The starting design is a nanobody (VHH) that sits against a largely helical face of its target, a plasmid stabilization protein from Hyphomicrobiales. CDR2 supplies much of the interface, with help from CDR1 and CDR3.

Target sequence: MAEVVYSRQARADMLDVWLWIAETSGATMADTLIERIERRVSMLANHPEMGPVRPEIAEAARVLVSERWLVLYCIDEMLVRIVRVVDGARDLRQIEWSTSGKPAARS

Starting nanobody: QVQLVESGGGLAKPGGSLRLSCVATGTIGKIIRMGWYRQAPGKDRELVAEILLVSFTDYADSVKGRFTISRDDAKNAVYLQMSDLKSEDTAVYYCNIGIYEKEGGEPSFTRYWGQGTRVTVSS

A model of the two together, with the target as the first chain:
């Protein structure tokens, strides 16, 4: 069973997703949809390869679809690292792939 | 009006433990960010630990494995359990809580700061 961890950027992405849903559909719906994403991501602990490879993003990149969101991740031995959580309409080739723990520049 | 009440600081010996507490009071919207920052004399304030949403935790590298952040939603509280304290941990520790509200259809996300609680680690 692999350990699933969220990178700092993926945690920031989850907060951004929450805020977006809360603005459009309310805080209760935001909690619900975030929980759905987390539940689907947790399946990677037992099934780390369930998301297909996406080499156009990065050599080790995999993508798990969770409703309208894409969970970008990689596998490093017994570790599944969630790298990004992004809107499914985005062009995956343009998504920055970073495993750094440092926060992105603030706008 | 949200107010933060911090407690649990004080004097400790190297290798000792302290538990910081921060309780938010007043009319409180949805708490989606909780954290602890610290500022040593002559240094910038730095993140020590945070929880985003329910359970997304992060720690400064210098405290990983020694400090644990936790929350109690019933009390609107965040805690920092500090173990294996070192002289480098000496600082004023500040609680920070981020609250989402939607007043009259206008969303807002506001971060509130505590007044600080001093932690001193000395032999």
């Amino acid at each position: 069973m692999a350990e699933v961890v969220y990178s700092r950027q993926a945690r920031a992405d989850m907060l951004d997703v929450w805020l977006w849903i809360a603005e459009t559909s309310g805080a209760t719906m935001a909690d619900t949809l975030i929980e759905r994403i987390e539940r689907r991501v947790s399946m990677l602990a037992n099934h780390p390869e369930m998301g297909p490879v996406r080499p156009e993003i990065a050599e080790a990149a995999r993508v798990l679809v969770s409703e309208r969101w894409l969970v970008l991740y990689c596998i490093d031995e017994m570790l599944v690292r969630i790298v990004r959580v992004v809107d499914g309409a985005r062009d995956l080739r343009q998504i920055e792939w970073s495993t750094s723990g440092k926060p992105a520049a603030r706008s | 009006q949200v107010q933060l009440v911090e407690s649990g600081g004080g004097l400790a010996k190297p290798g000792g433990s302290l538990r910081l507490s921060c309780v938010a009071t007043g009319t409180i919207g949805k708490i989606i960010r909780m954290g602890w920052y610290r500022q040593a004399p002559g240094k910038d304030r730095e993140l020590v630990a945070e929880i985003l949403l329910v359970s997304f935790t992060d720690y400064a590298d210098s405290v990983k494995g020694r400090f644990t952040i936790s929350r109690d939603d019933a009390k609107n509280a965040v805690y920092l359990q500090m173990s294996d304290l070192k002289s480098e941990d000496t600082a004023v520790y500040y609680c920070n809580i981020g609250i989402y509200e939607k007043e009259g259809g206008e969303p807002s996300f506001t971060r509130y700061w505590g007044q600080g609680t001093r932690v001193t680690v000395s032999s």

Numbering runs sequentially along each chain and follows no antibody scheme. In CDR2, Leu53 lies in a hydrophobic patch formed by target Met14, Leu15, Trp18 and Ile34, while Phe56 meets target Tyr6, Arg11, Met14 and Glu38. Binder Leu52 leans on target Arg11, and binder Asp58 forms salt bridges with target Arg8 and Arg11. In CDR1, Ile32 covers target Leu15, Trp18 and Leu19, and Lys30 pairs with target Asp31. CDR3 rests Tyr100 against target Trp18 and Ala22.

All the structures here, and every gain, loss or lack of change, are estimated by computation rather than measured.

Round 1 makes the swap Val54→Lys in CDR2, and the predicted effect is positive. The valine has no consistent contact with the target, whereas the lysine forms a salt bridge with target Glu35. A long, positively charged side chain apparently reaches an acidic partner that a short hydrophobic one cannot use. Lys54 joins the parent sequence, the best design so far, on which each new round is built and against which it is judged.

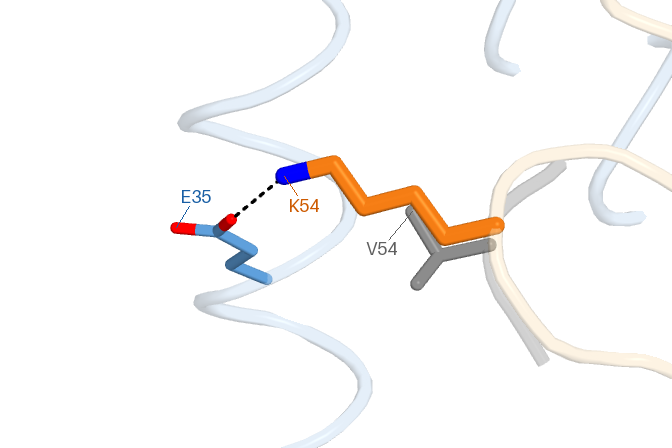
Val54→Lys beside target Glu35, with the old side chain in gray, the new one in orange and the target in blue. In every panel, a dashed line is a polar contact in that particular model; the text counts only contacts that most of the models share.

Round 2 tries Lys102→Arg in CDR3, with an essentially neutral predicted effect. The lysine hydrogen-bonds to the backbone of target Glu23, and the arginine reaches the backbone of Ala22 as well. Both are long, flexible cations that seem to do much the same job, so the parent keeps its lysine.

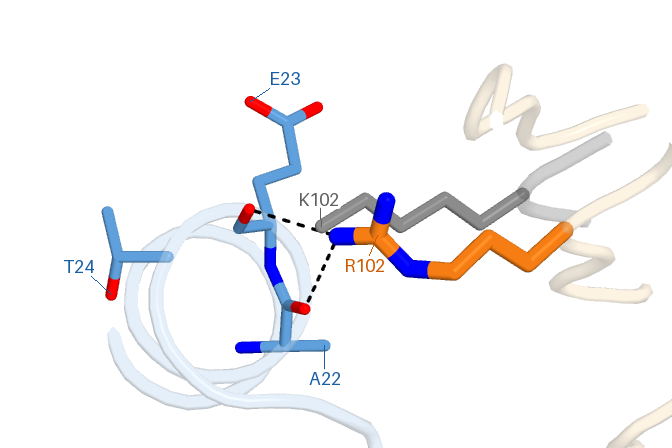
Lys102→Arg with target Ala22, Glu23 and Thr24.

In round 3, the CDR2 variant Leu52→Thr/Ser55→Met underperforms in silico. Ser55 only grazes target Glu38, and methionine makes fuller contact there and with target Met14. Binder Lys30 also picks up target Ala27. However, the shorter Thr52 loses leucine's hold on target Arg11, binder Ile32 and Leu53 come away from target Leu19 and Ile34 respectively, and the Lys54 salt bridge disappears. The losses seem to outweigh the gains, though either swap could be responsible. Neither is kept.

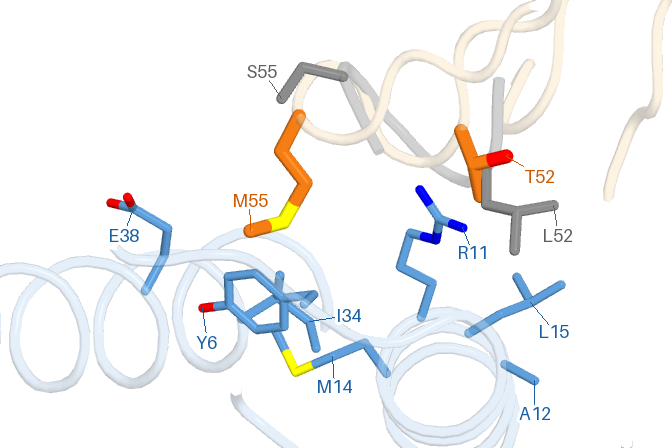
Leu52→Thr/Ser55→Met among target residues including Arg11, Met14, Leu15 and Glu38.

Round 4, Leu53→Phe/Ser55→Val, again in CDR2, gives a poorer predicted binder. Phenylalanine occupies the same hydrophobic patch as leucine, while valine gives up serine's faint contact with target Glu38. Nearby, binder Lys54 loses target Glu35, binder Phe56 loses target Arg11, and binder Ile32 loses target Leu19. This suggests the pair disturbs how the loops sit, without revealing which swap does so. The parent stays as it is.

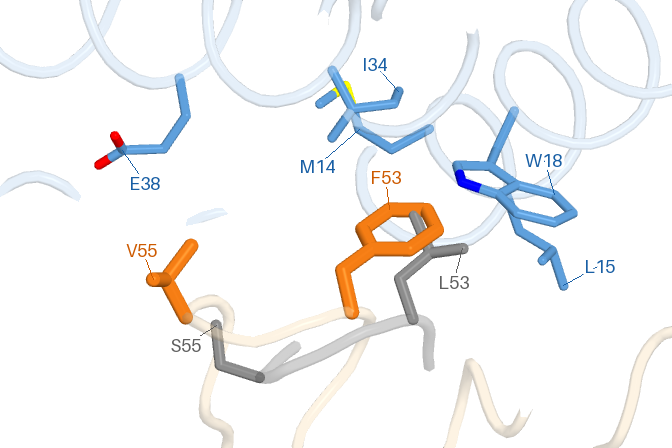
Leu53→Phe/Ser55→Val with target Met14, Leu15, Trp18, Ile34 and Glu38.

Round 5 brings Arg33→Val to CDR1 and comes out level with the parent in silico. Arginine just brushes target Leu15, and valine settles against it. A nonpolar side chain suits a leucine neighbor, but the contact brings no evident advantage, and Arg33 remains.

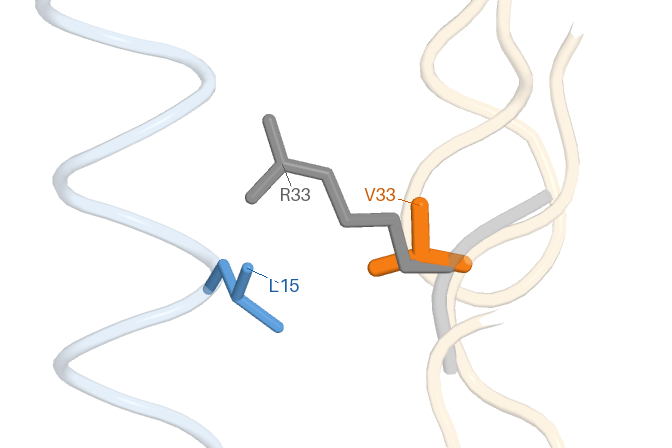
Arg33→Val next to target Leu15.

Round 6 combines CDR1 and CDR2 swaps in Ile32→Leu/Phe56→Ile, which outperforms the parent sequence in silico. Leu32 keeps target Leu15 and Trp18 but lets go of Leu19. Ile56 touches the same target residues as phenylalanine, so an aromatic ring looks unnecessary there.

The nanobody also shifts on the target. Its Lys54 gains close contact and a salt bridge with target Asp31, plus a backbone hydrogen bond to target Glu38. In exchange, binder Asp58 loses its salt bridge to target Arg8, and binder Tyr100 its hydrogen bond to the backbone of target Ala22. The benefit may come from this reseating, and it cannot be assigned to either swap alone. Both are carried forward.

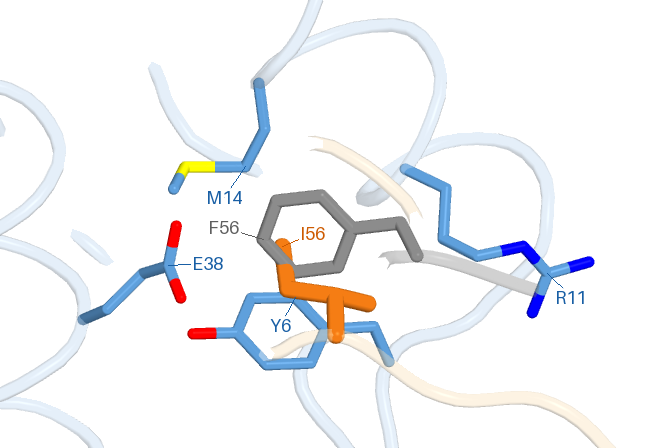
Phe56→Ile with target Tyr6, Arg11, Met14 and Glu38.

Round 7 tests Leu53→Phe/Gly98→Leu, and the result is a better predicted binder. In the current parent, Leu53 touches target Met14, Trp18 and Ile34, and the larger phenylalanine adds Leu15. In CDR3, Gly98 has no stable contact, while leucine also reaches target Leu15. Binder Leu52 closes onto that same residue, and binder Phe109 meets target Leu19, although Lys54 gives up target Asp31 and its packing against target Glu38.

Fuller burial of the hydrophobic surface around target Leu15 is a plausible explanation. Phe53 also appears in the unsuccessful round 4 pair, so the accompanying swap or the changed parent seems to matter. Both swaps enter the parent sequence.

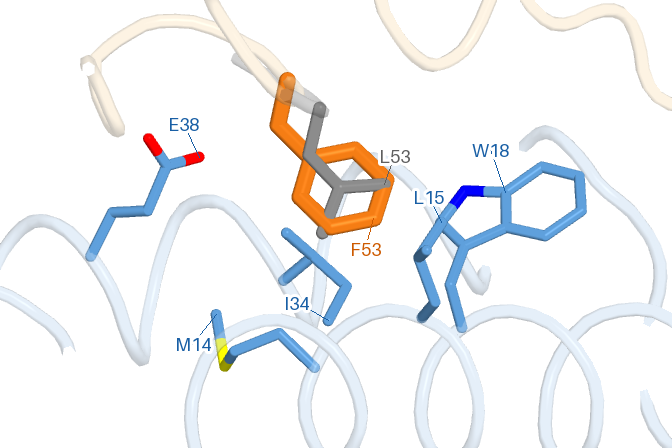
Leu53→Phe with target Met14, Leu15, Trp18, Ile34 and Glu38.

For round 8, Asp58→Glu/Lys102→Arg, predicted binding is about unchanged. Either acid at binder position 58 pairs with target Arg11, and either base at position 102 now forms a salt bridge with target Glu23. The charges and their partners are preserved, which probably explains the tie. Neither swap is adopted.

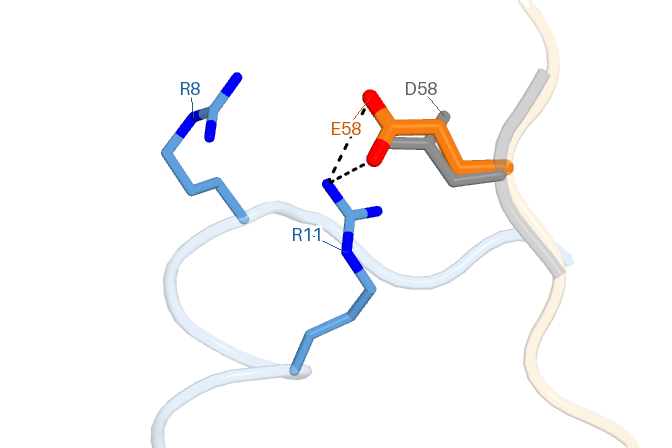
Asp58→Glu near target Arg8 and Arg11.

Round 9 puts Phe109→Thr into CDR3, and the variant performs about as well as the parent in silico. The ring lies against target Leu19, which threonine hardly reaches. Binder Leu52 also loses target Leu15, and the salt bridges from binder Lys64 and Lys102 to target Glu3 and Glu23 go, while binder Tyr100 gains target Ala22. The contacts do not explain why this costs so little. Phe109 stays.

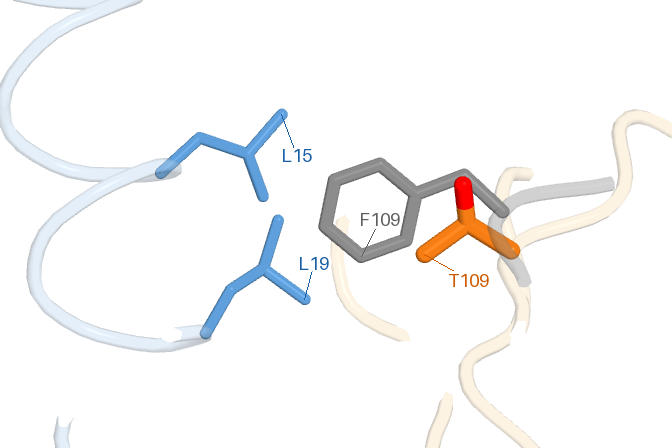
Phe109→Thr with target Leu15 and Leu19.

Round 10 is Leu52→His in CDR2, and the predicted effect is strongly negative. Leucine spans target Arg11 and Leu15, but histidine finds no lasting contact. The binder shifts, breaking the salt bridge from its Glu50 to target Arg11 and the packing of its Lys54 and Leu98 against target Glu35 and Leu15. Because this swap comes alone, it shows directly that position 52 is sensitive. A flat, polar ring is probably a poor substitute for leucine between a hydrophobic side chain and an arginine's aliphatic stem. The parent retains Leu52.

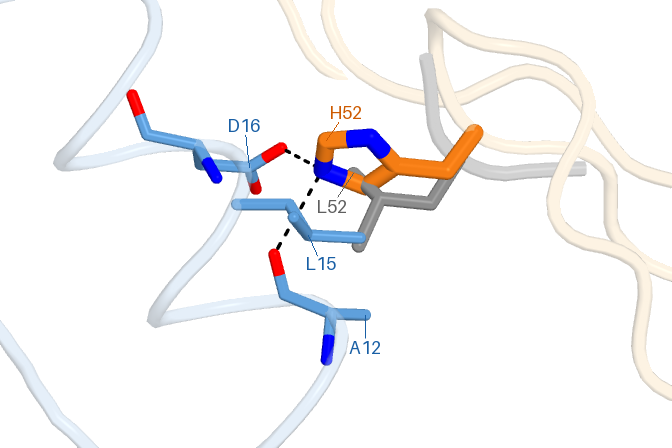
Leu52→His with target Ala12, Leu15 and Asp16, the old binder superimposed on the new pose.

Round 11 shortens a CDR2 acid with Glu50→Asp, leaving predicted binding much the same. Aspartate still pairs with target Arg11. Binder Asp58 loses its own salt bridge to that arginine, while binder Ile56 gains a backbone hydrogen bond to it and binder Lys30 settles against target Asp31. These changes may roughly cancel, and Glu50 is kept.

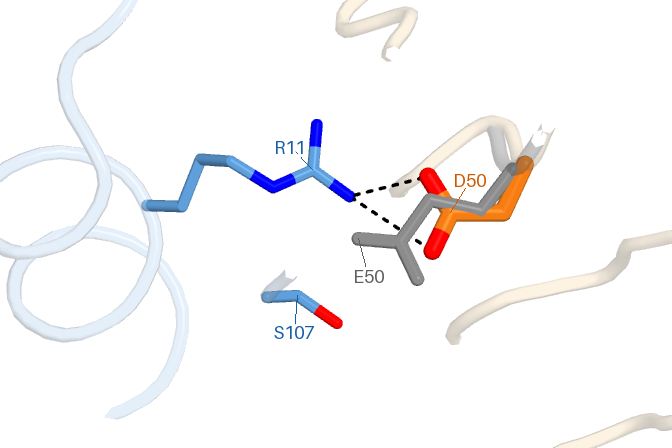
Glu50→Asp with target Arg11 and Ser107.

With Leu52→Thr/Tyr100→Glu, round 12 yields a far poorer predicted binder. In the parent, Leu52 contacts target Arg11 and Leu15, while Tyr100 lies over target Trp18 and Leu19 and hydrogen-bonds to Glu23. The variant cannot be placed reliably on the target, so its contacts are unknown. Removing hydrophobic surface from CDR2 and CDR3 together is a likely cause, and the pair is discarded.

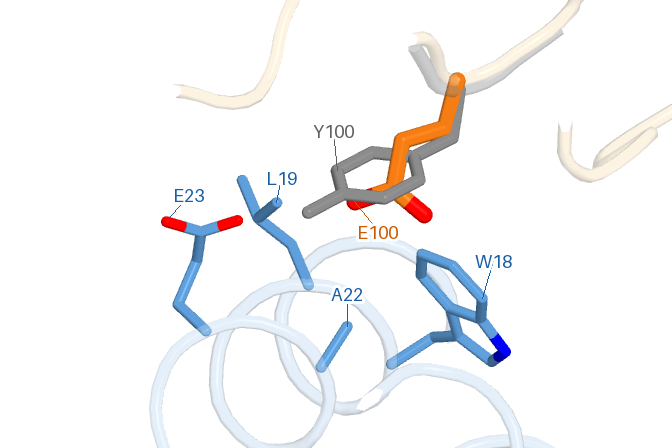
Tyr100→Glu with target Trp18, Leu19, Ala22 and Glu23, the variant superimposed on the earlier design's pose.

Round 13 pairs Ser55→Asn/Tyr100→Glu and underperforms in silico. Asn55 keeps the backbone hydrogen bond to target Glu38 but loses the one from serine's hydroxyl. Glu100 still touches target Trp18, yet loses Leu19 and the hydrogen bond to Glu23. Target Glu23 also loses its salt bridge with binder Lys102 and ends up near the like-charged binder Glu106, while binder Lys54 no longer lies against target Glu35. An acid probably suits this hydrophobic, negatively charged spot less well than tyrosine, though Asn55 may share the blame. The parent is unchanged.

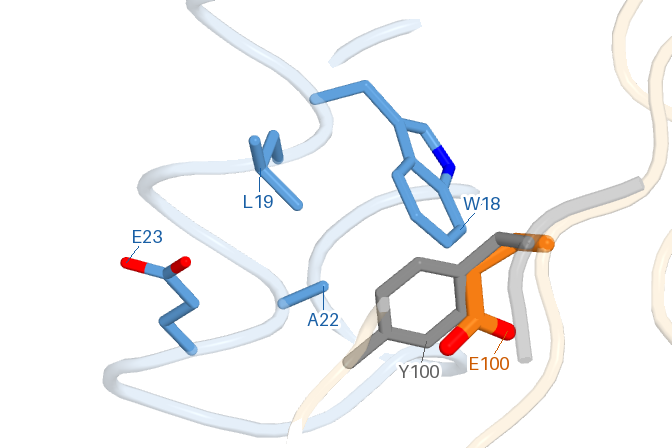
Tyr100→Glu facing target Trp18, Leu19, Ala22 and Glu23.

Round 14 takes Asp58→Glu by itself, and the predicted effect is neutral. The longer acid keeps its hold on target Arg11 and adds a salt bridge to target Arg8. Surface ion pairs often return little once the cost of shedding water is paid, which may apply here. Asp58 remains.

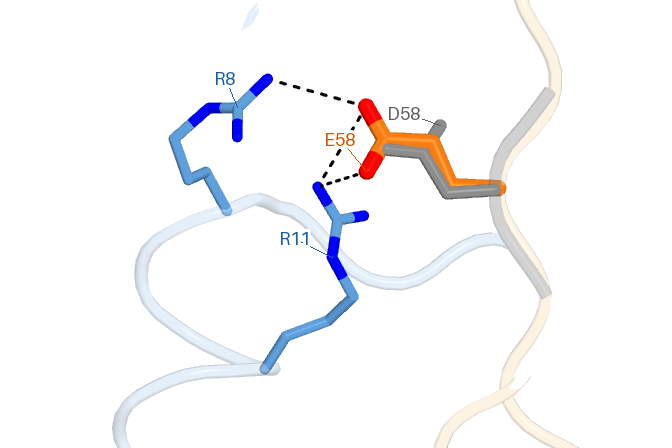
Asp58→Glu alongside target Arg8 and Arg11.

In round 15, Leu32→Tyr/Leu52→Phe underperforms by a wide margin in silico. Tyr32 holds target Leu15 but loses Trp18, and Phe52 holds target Arg11 but loses Leu15. Binder Leu98 and Pro107 also separate from target Leu15 and Glu23. The bigger side chains cover less of the patch, suggesting that at least one ring does not fit where leucine does. Both leucines stay.

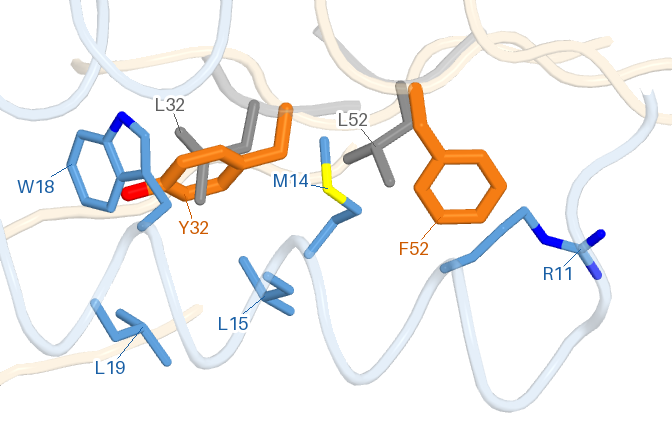
Leu32→Tyr/Leu52→Phe with target Arg11, Met14, Leu15, Trp18 and Leu19.

Round 16 makes Ser55→Thr/Ile99→Val, giving a comparable predicted binder. Threonine retains a hydroxyl and preserves serine's hydrogen bonding to target Glu38, with some added packing. Position 99 in CDR3 makes no regular target contact with either side chain. The salt bridge from binder Glu50 to target Arg11 drops out with no apparent net cost, and the swaps are not taken up.

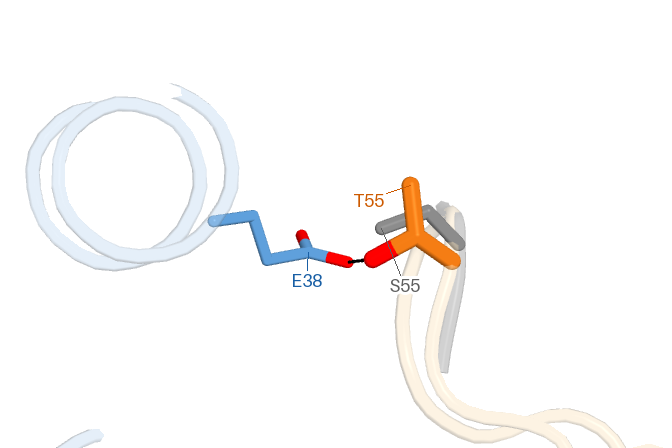
Ser55→Thr beside target Glu38.

The best design overall is the one from round 7, carrying Ile32→Leu/Leu53→Phe/Val54→Lys/Phe56→Ile/Gly98→Leu. It is a far better predicted binder than the starting nanobody, and its interface is modelled with confidence.

Final nanobody: QVQLVESGGGLAKPGGSLRLSCVATGTIGKILRMGWYRQAPGKDRELVAEILFKSITDYADSVKGRFTISRDDAKNAVYLQMSDLKSEDTAVYYCNILIYEKEGGEPSFTRYWGQGTRVTVSS

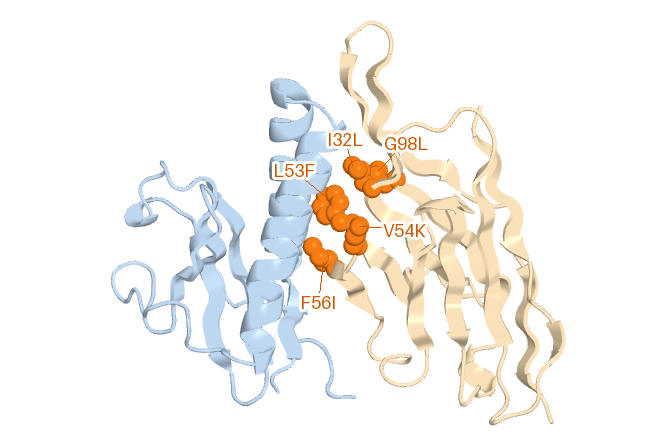
The whole final complex, with the target in pale blue, the binder in pale orange and side chains that differ from the start as orange spheres.

Against this target, the predictions favor a well-fitted hydrophobic cover over its Met14, Leu15, Trp18, Leu19 and Ile34. Binder Leu32, Leu52, Phe53, Ile56 and Leu98 provide most of it, with Tyr100 adding an aromatic ring and a hydrogen bond to target Glu23. Leucine at position 52 is the clearest preference: histidine alone is strongly unfavorable, and every pair containing threonine or phenylalanine there also loses ground.

Around that core, the predictions favor complementary polar groups, especially a lysine at binder position 54 facing target Glu35. The best model also has basic residues at 30 and 102 for target Asp31 and Glu23, acids at 50 and 58 for target Arg11, and a small hydroxyl side chain at 55 for target Glu38. Conservative swaps at 50, 55, 58 and 102 change little. Besides replacing Leu52, the predictions argue against tyrosine at 32, glutamate at 100, and methionine, valine or asparagine at 55, although each of those is seen only alongside another swap.